Covering the face of a beta sheet is a problem of mixed chemistry. At this site on a VOC domain-containing protein from Paenibacillus, the strands expose aromatic and aliphatic side chains alongside charged ones, and the adjoining loops add more of each. A binder has to shield the greasy parts from water without stranding a polar group where it has no partner.

The target sequence was: MMNEKEATLIKPELGGYFLYVRDLKKAIQMYCSLFEFPVKEEEVLFGHLYFMPNGIIIDSNDMEGRPIPEWLPVSLKLSTTDINTAFNYVQELGFNIVYGIDRSPIVSWFLFKDPDGNTLMMCEDHK

The starting design, a helical minibinder of 65 residues, was: DSELLKKANISLPELTDRFLSEHAAAVLANGGKQSKEQRREFKLNFAKKIFGDDYKDAYEEFFPN

Nothing was measured in a lab, so every structure and every effect described here is a computed prediction.

In the starting model, the binder's second helix lay across the sheet. Its L20, H23, A24, V27 and L28 covered a patch that included the target's Y99, V107, W109, L111 and M121, while its D17 paired with the target's K77. The binder's Q34 and R39 reached the target's Y99, and R39 also formed a salt bridge with D102. Near the binder's C-terminus, F62, F63 and P64 rested against the target loop holding P105 and I106. Throughout, residues numbered up to 65 belong to the binder, and those with higher numbers belong to the target.

The first step, H23Y/L28I in the second helix, made no real difference to predicted binding. The tyrosine kept the histidine's contact with the target's W109 and added a hydrogen bond to Y99, but the binder's Q34 lost its own bond to that residue. Isoleucine still lay against the target's W71, P73 and L111, while giving up T119 and a backbone hydrogen bond to W71. Gains and losses may have cancelled, and the starting design was kept.

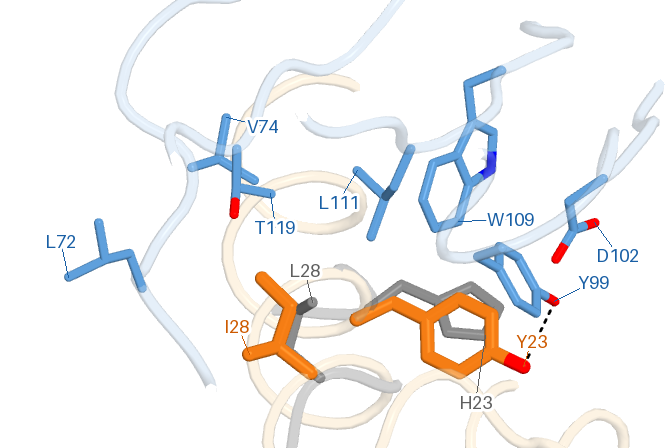
H23Y/L28I near the target's Y99, W109, L111 and T119, with old side chains in gray, new ones in orange and target residues in blue. Here and below, any dashes link polar atoms that lie close in one sampled model; the text follows the consensus of the predictions, so the two can differ.

A24N, in the same helix, was predicted to impair binding. The alanine's methyl group had sat against the target's W109 and L111, and with asparagine there the binder could not be placed reliably. A larger, polar amide probably fitted poorly between these hydrophobic side chains, so alanine stayed.

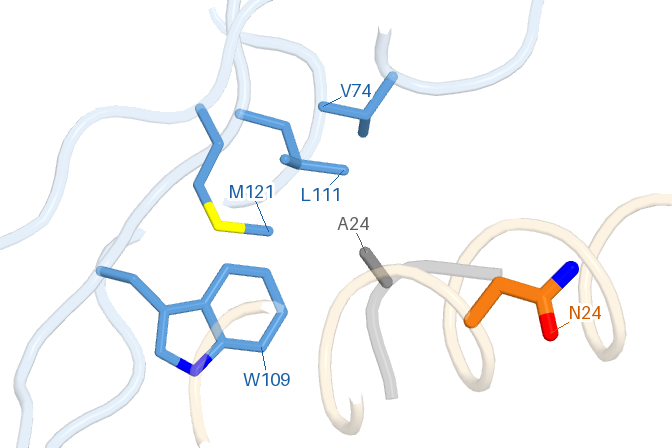
A24N beside the target's V74, W109, L111 and M121.

For F63W, in the fourth helix, the calculation was indifferent. Tryptophan leaned on the target's I106 just as phenylalanine had. The larger ring seemed to be accommodated without finding anything more to grip, and it was not adopted.

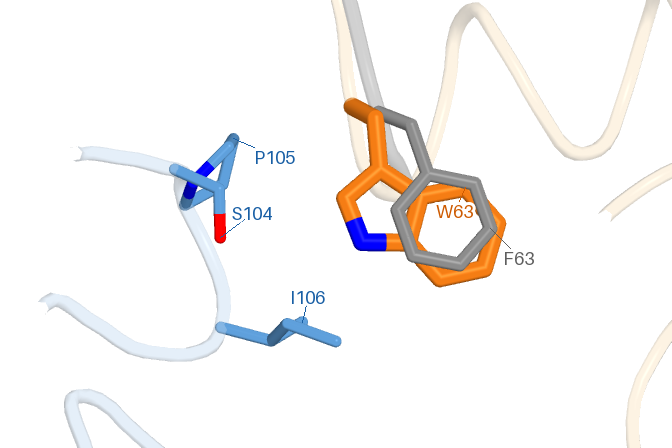
F63W next to the target's S104, P105 and I106.

A29D was predicted to be harmless, though no gain. This position in the second helix only grazed the target's W71 with either side chain. It probably faced enough water to tolerate a charge, and the design was left as it was.

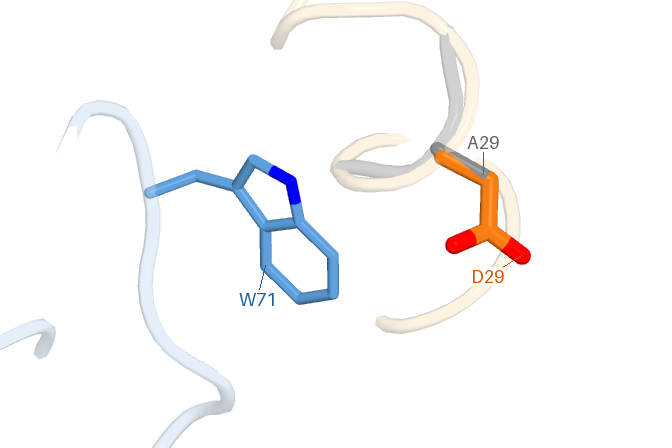
A29D near the target's W71.

The calculation disfavored F63P. Phenylalanine had covered part of the target's I106, whereas the proline variant gave no trustworthy model of the complex. Proline lacks both an aromatic ring and the backbone NH that a helix uses for hydrogen bonding, so lost packing or a distorted fourth helix could have been responsible. The swap was dropped.

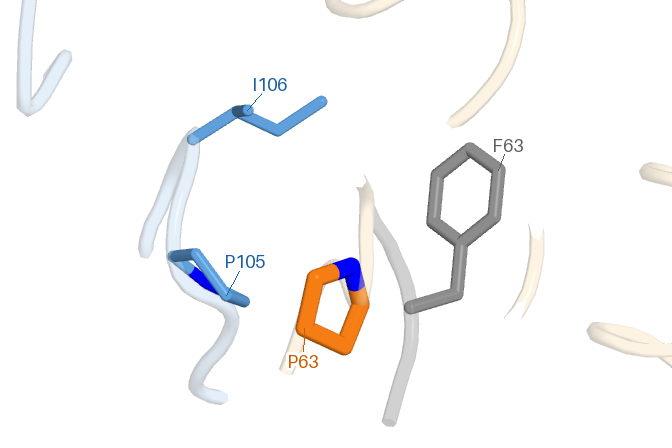
F63P, overlaid on the earlier design's pose, by the target's P105 and I106.

With A24K, the predicted effect was negative. The snug contact of alanine with the target's W109 and L111 gave way to an uncertain binding arrangement. Lysine and asparagine differ in charge and reach, but both are larger and more polar than alanine, which suggested that this spot wanted something small and nonpolar. Alanine was retained.

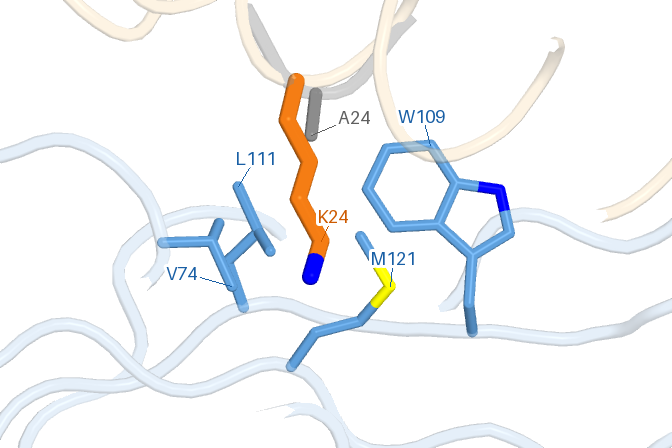
A24K, superimposed on the earlier design's pose, among the target's V74, W109, L111 and M121.

P64A, in the binder's tail, was predicted to improve binding. Proline had packed against the target's P105, and alanine only brushed S104 and P105, so the new contacts lay elsewhere. The binder's F62 formed a backbone-to-backbone hydrogen bond with the target's I106, K43 bonded to the backbone of R103, and R39 settled against D102. Removing the rigid proline ring may have let the neighboring chain fit the target loop more closely. This variant became the best design so far.

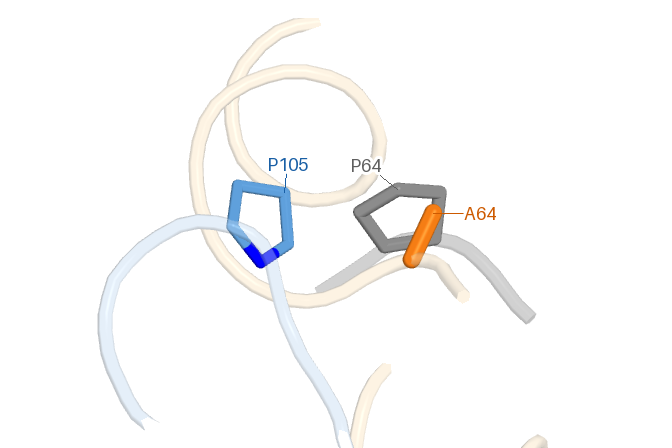
P64A opposite the target's P105.

On that background, K43R in the third helix was expected to help. Arginine made the same salt bridge to the target's D102 and the same hydrogen bond to the R103 backbone as lysine had, while R39's packing on D102 and F62's backbone bond disappeared. The contacts alone therefore did not explain the gain, although the broad guanidinium group may have served a carboxylate and a carbonyl together better than an amine could. The best design so far now carried P64A/K43R.

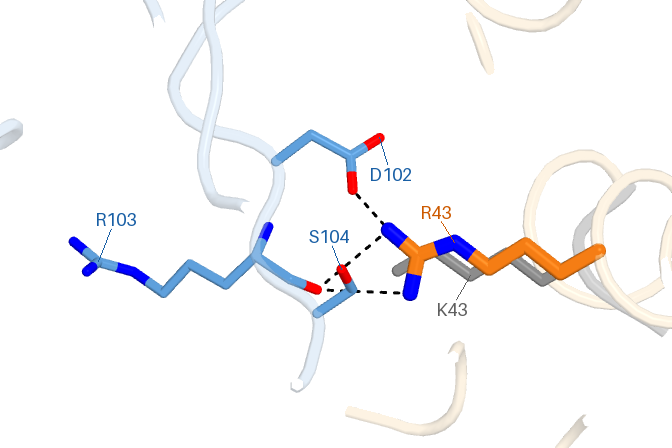
K43R facing the target's D102, R103 and S104.

H23Q left the prediction essentially unchanged. Glutamine preserved the contact with the target's W109 and added a hydrogen bond to D102. As with the earlier tyrosine, a new polar contact from this position came with no clear benefit, perhaps because it merely replaced a bond to water. Histidine remained.

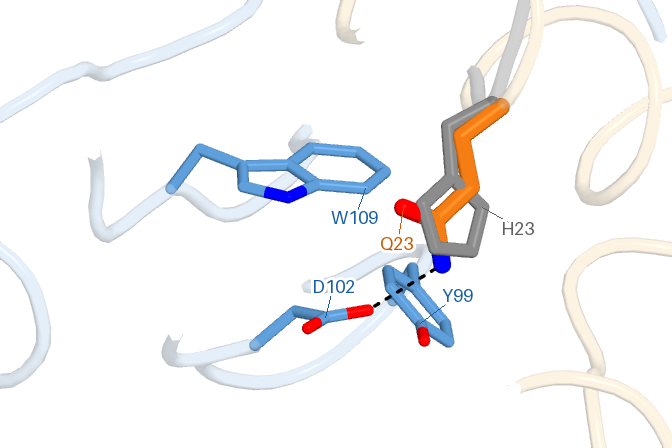
H23Q with the target's Y99, D102 and W109.

The double swap R18I/F19L, in the second helix, was expected neither to help nor to hurt. Position 18 had no lasting contact with the target as either residue. At position 19, phenylalanine had lain on the target's V107, and leucine only skimmed I106 and V107. That ring apparently contributed little, and neither swap was carried forward.

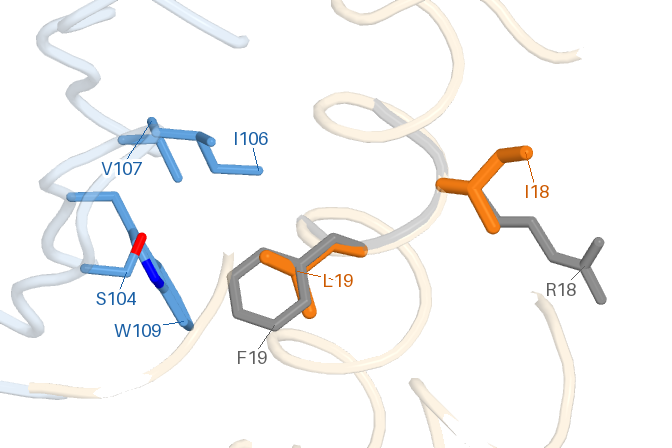
R18I/F19L near the target's S104, I106, V107 and W109.

F19V/N65K also came out neutral in the calculation. Valine lost touch with the target's V107 altogether, while lysine at the binder's C-terminus kept the asparagine's contact with R103 and extended it to S104. The binder's Q34 no longer packed against Y99. One swap might have masked the other, but the result again suggested that position 19 was peripheral. The pair was set aside.

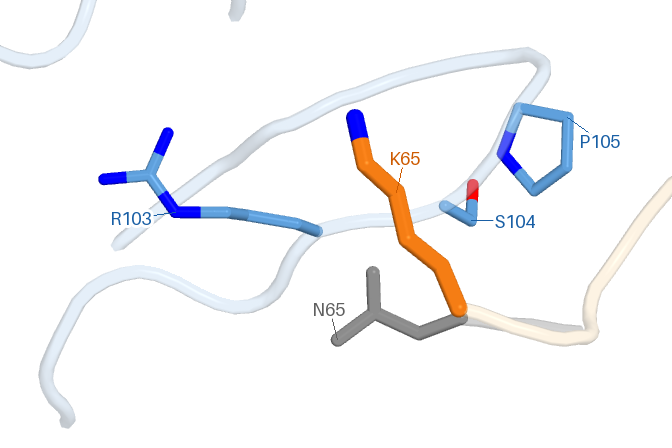
N65K alongside the target's R103, S104 and P105.

A29M had no appreciable predicted effect. Despite its length, methionine made only the same glancing contact with the target's W71 as alanine. With both an acid and a hydrophobic chain tolerated, position 29 looked to be outside the working interface, and it stayed alanine.

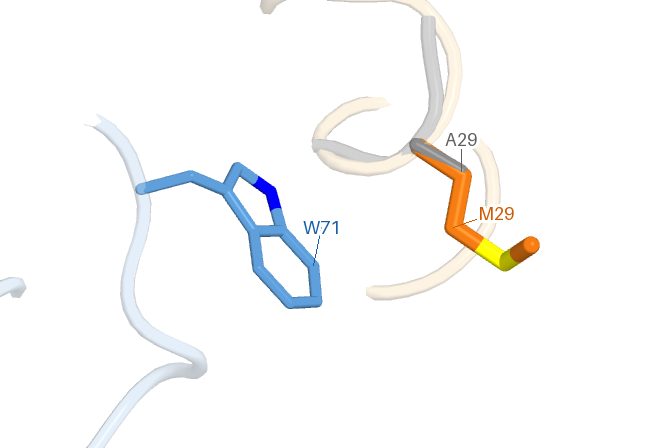
A29M close to the target's W71.

T16D/R39Y was predicted to be very harmful. Beforehand, T16 in the second helix had rested on the target's V107, and R39 in the third was by then only lightly touching Y99 and D102. Afterwards, no dependable placement of the binder emerged. An aspartate beside the hydrophobic V107 and the acidic D125 could have been both poorly solvated and repelled, but the bulky tyrosine, which removed a positive charge near D102, could also have contributed. Neither swap was tested alone, and both were discarded.

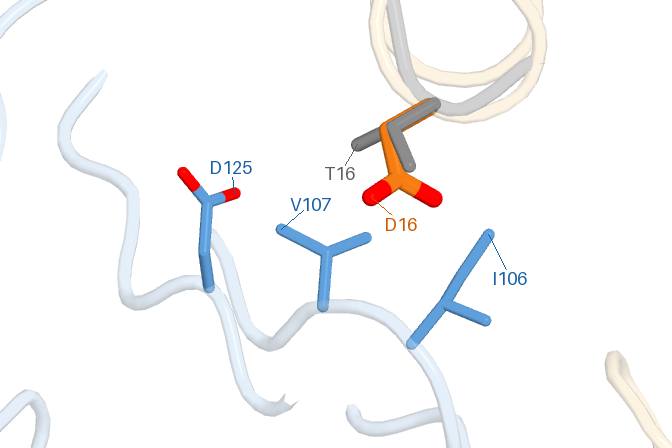
T16D, laid onto the earlier design's pose, near the target's I106, V107 and D125.

R43Y was expected to hurt binding. Tyrosine still offered a hydrogen bond to the target's D102, but the salt bridge and the bond to the R103 backbone were gone from this position. The binder's R39 took over both interactions, while Q34 lost its packing against Y99. Since this handover did not make up the loss, a positive charge seemed to be useful at position 43 specifically, and arginine was kept.

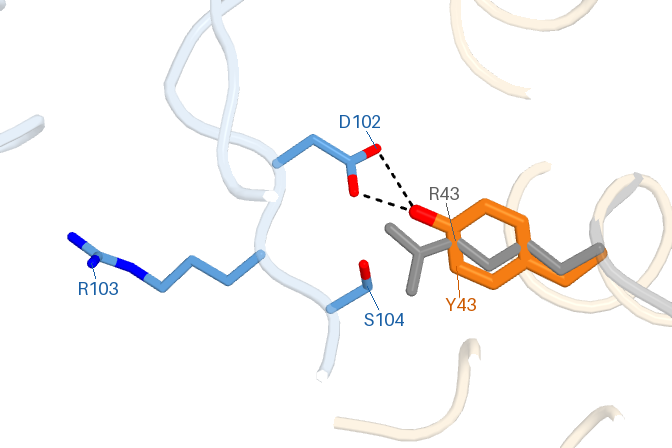
R43Y in front of the target's D102, R103 and S104.

The predicted effect of T16R/N65D was positive. Where threonine had touched only the target's V107, arginine lay along I106, V107 and D125, formed a salt bridge with D125, and hydrogen-bonded to the backbones of I106 and H126. The binder's L15 also came to rest on I106, although L12 lost contact with K127. At the C-terminus, aspartate made weaker contact with the target's R103 than asparagine had. Arginine's nonpolar stem and charged tip suited this mixed surface and made it the likelier source of the gain, but no variant separated the two swaps. Both joined the best design so far.

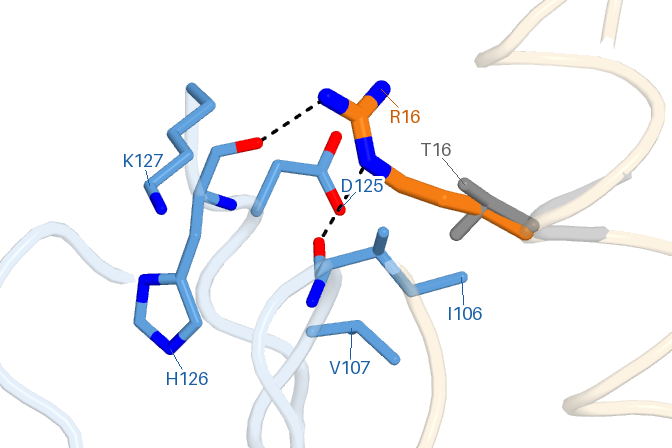
T16R amid the target's I106, V107, D125, H126 and K127.

G32E, in the loop after the second helix, was disfavored by the calculation. Glycine had made only faint contact with the target's W71, V98 and Y99. Glutamate packed against V98 and formed a salt bridge with K113, but the binder's L28 lost its contact with T119. The new contacts did not account for the decline; the turn may have needed glycine's backbone freedom, or the added bulk may have nudged the helix. Glycine was left in place.

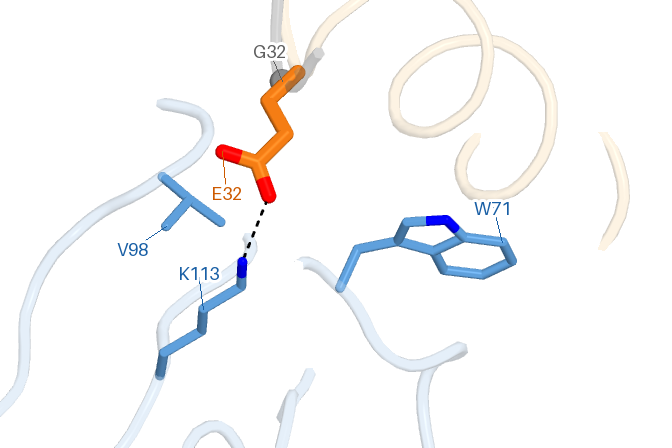
G32E with the target's W71, V98 and K113.

The best design overall carried T16R/K43R/P64A/N65D. It was predicted to bind far better than the starting design, and its interface was modelled with confidence.

Its sequence was: DSELLKKANISLPELRDRFLSEHAAAVLANGGKQSKEQRREFRLNFAKKIFGDDYKDAYEEFFAD

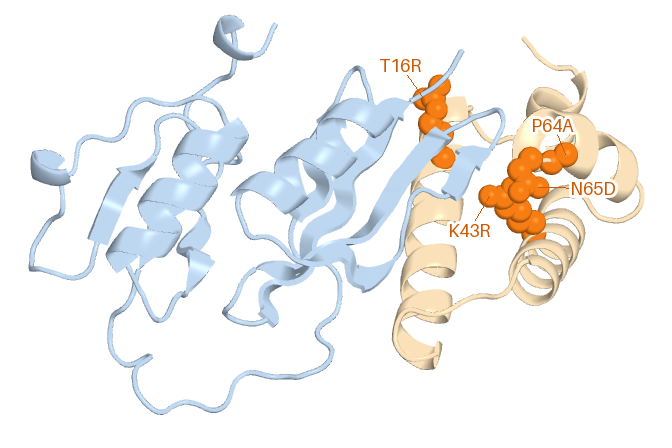
The whole final complex, with the target in pale blue, the binder in pale orange and the side chains that differ from the start as orange spheres.

Taken together, the predictions favored a hydrophobic helix face on the target's sheet, with positive charges at its edges. The binder's L20 covered V107, W109, M121 and C123, V27 met Y99, and L28 lay against W71, P73, L111 and T119. Between them, position 24 did best with a small, nonpolar alanine against W109 and L111. The binder's L12, L15, F62 and F63 gathered around the target's I106, with either aromatic residue tested being acceptable at 63, and alanine was preferred to proline at 64. At the edges, the favored design had arginine at 43 for the target's D102 and the R103 backbone, and arginine at 16 for D125 and the nearby loop backbones, though the latter was only tested together with N65D. The binder's D17 paired with K77 and Q34 bonded to Y99, but like L12, L15, L20, V27 and F62, these were never varied.

Positions 18, 19, 23 and 29 tolerated the swaps tried but offered no predicted gain. The predictions argued against larger polar residues at 24, proline at 63, an uncharged tyrosine at 43, glutamate in place of the loop glycine at 32 and, most strongly, aspartate at 16 combined with tyrosine at 39.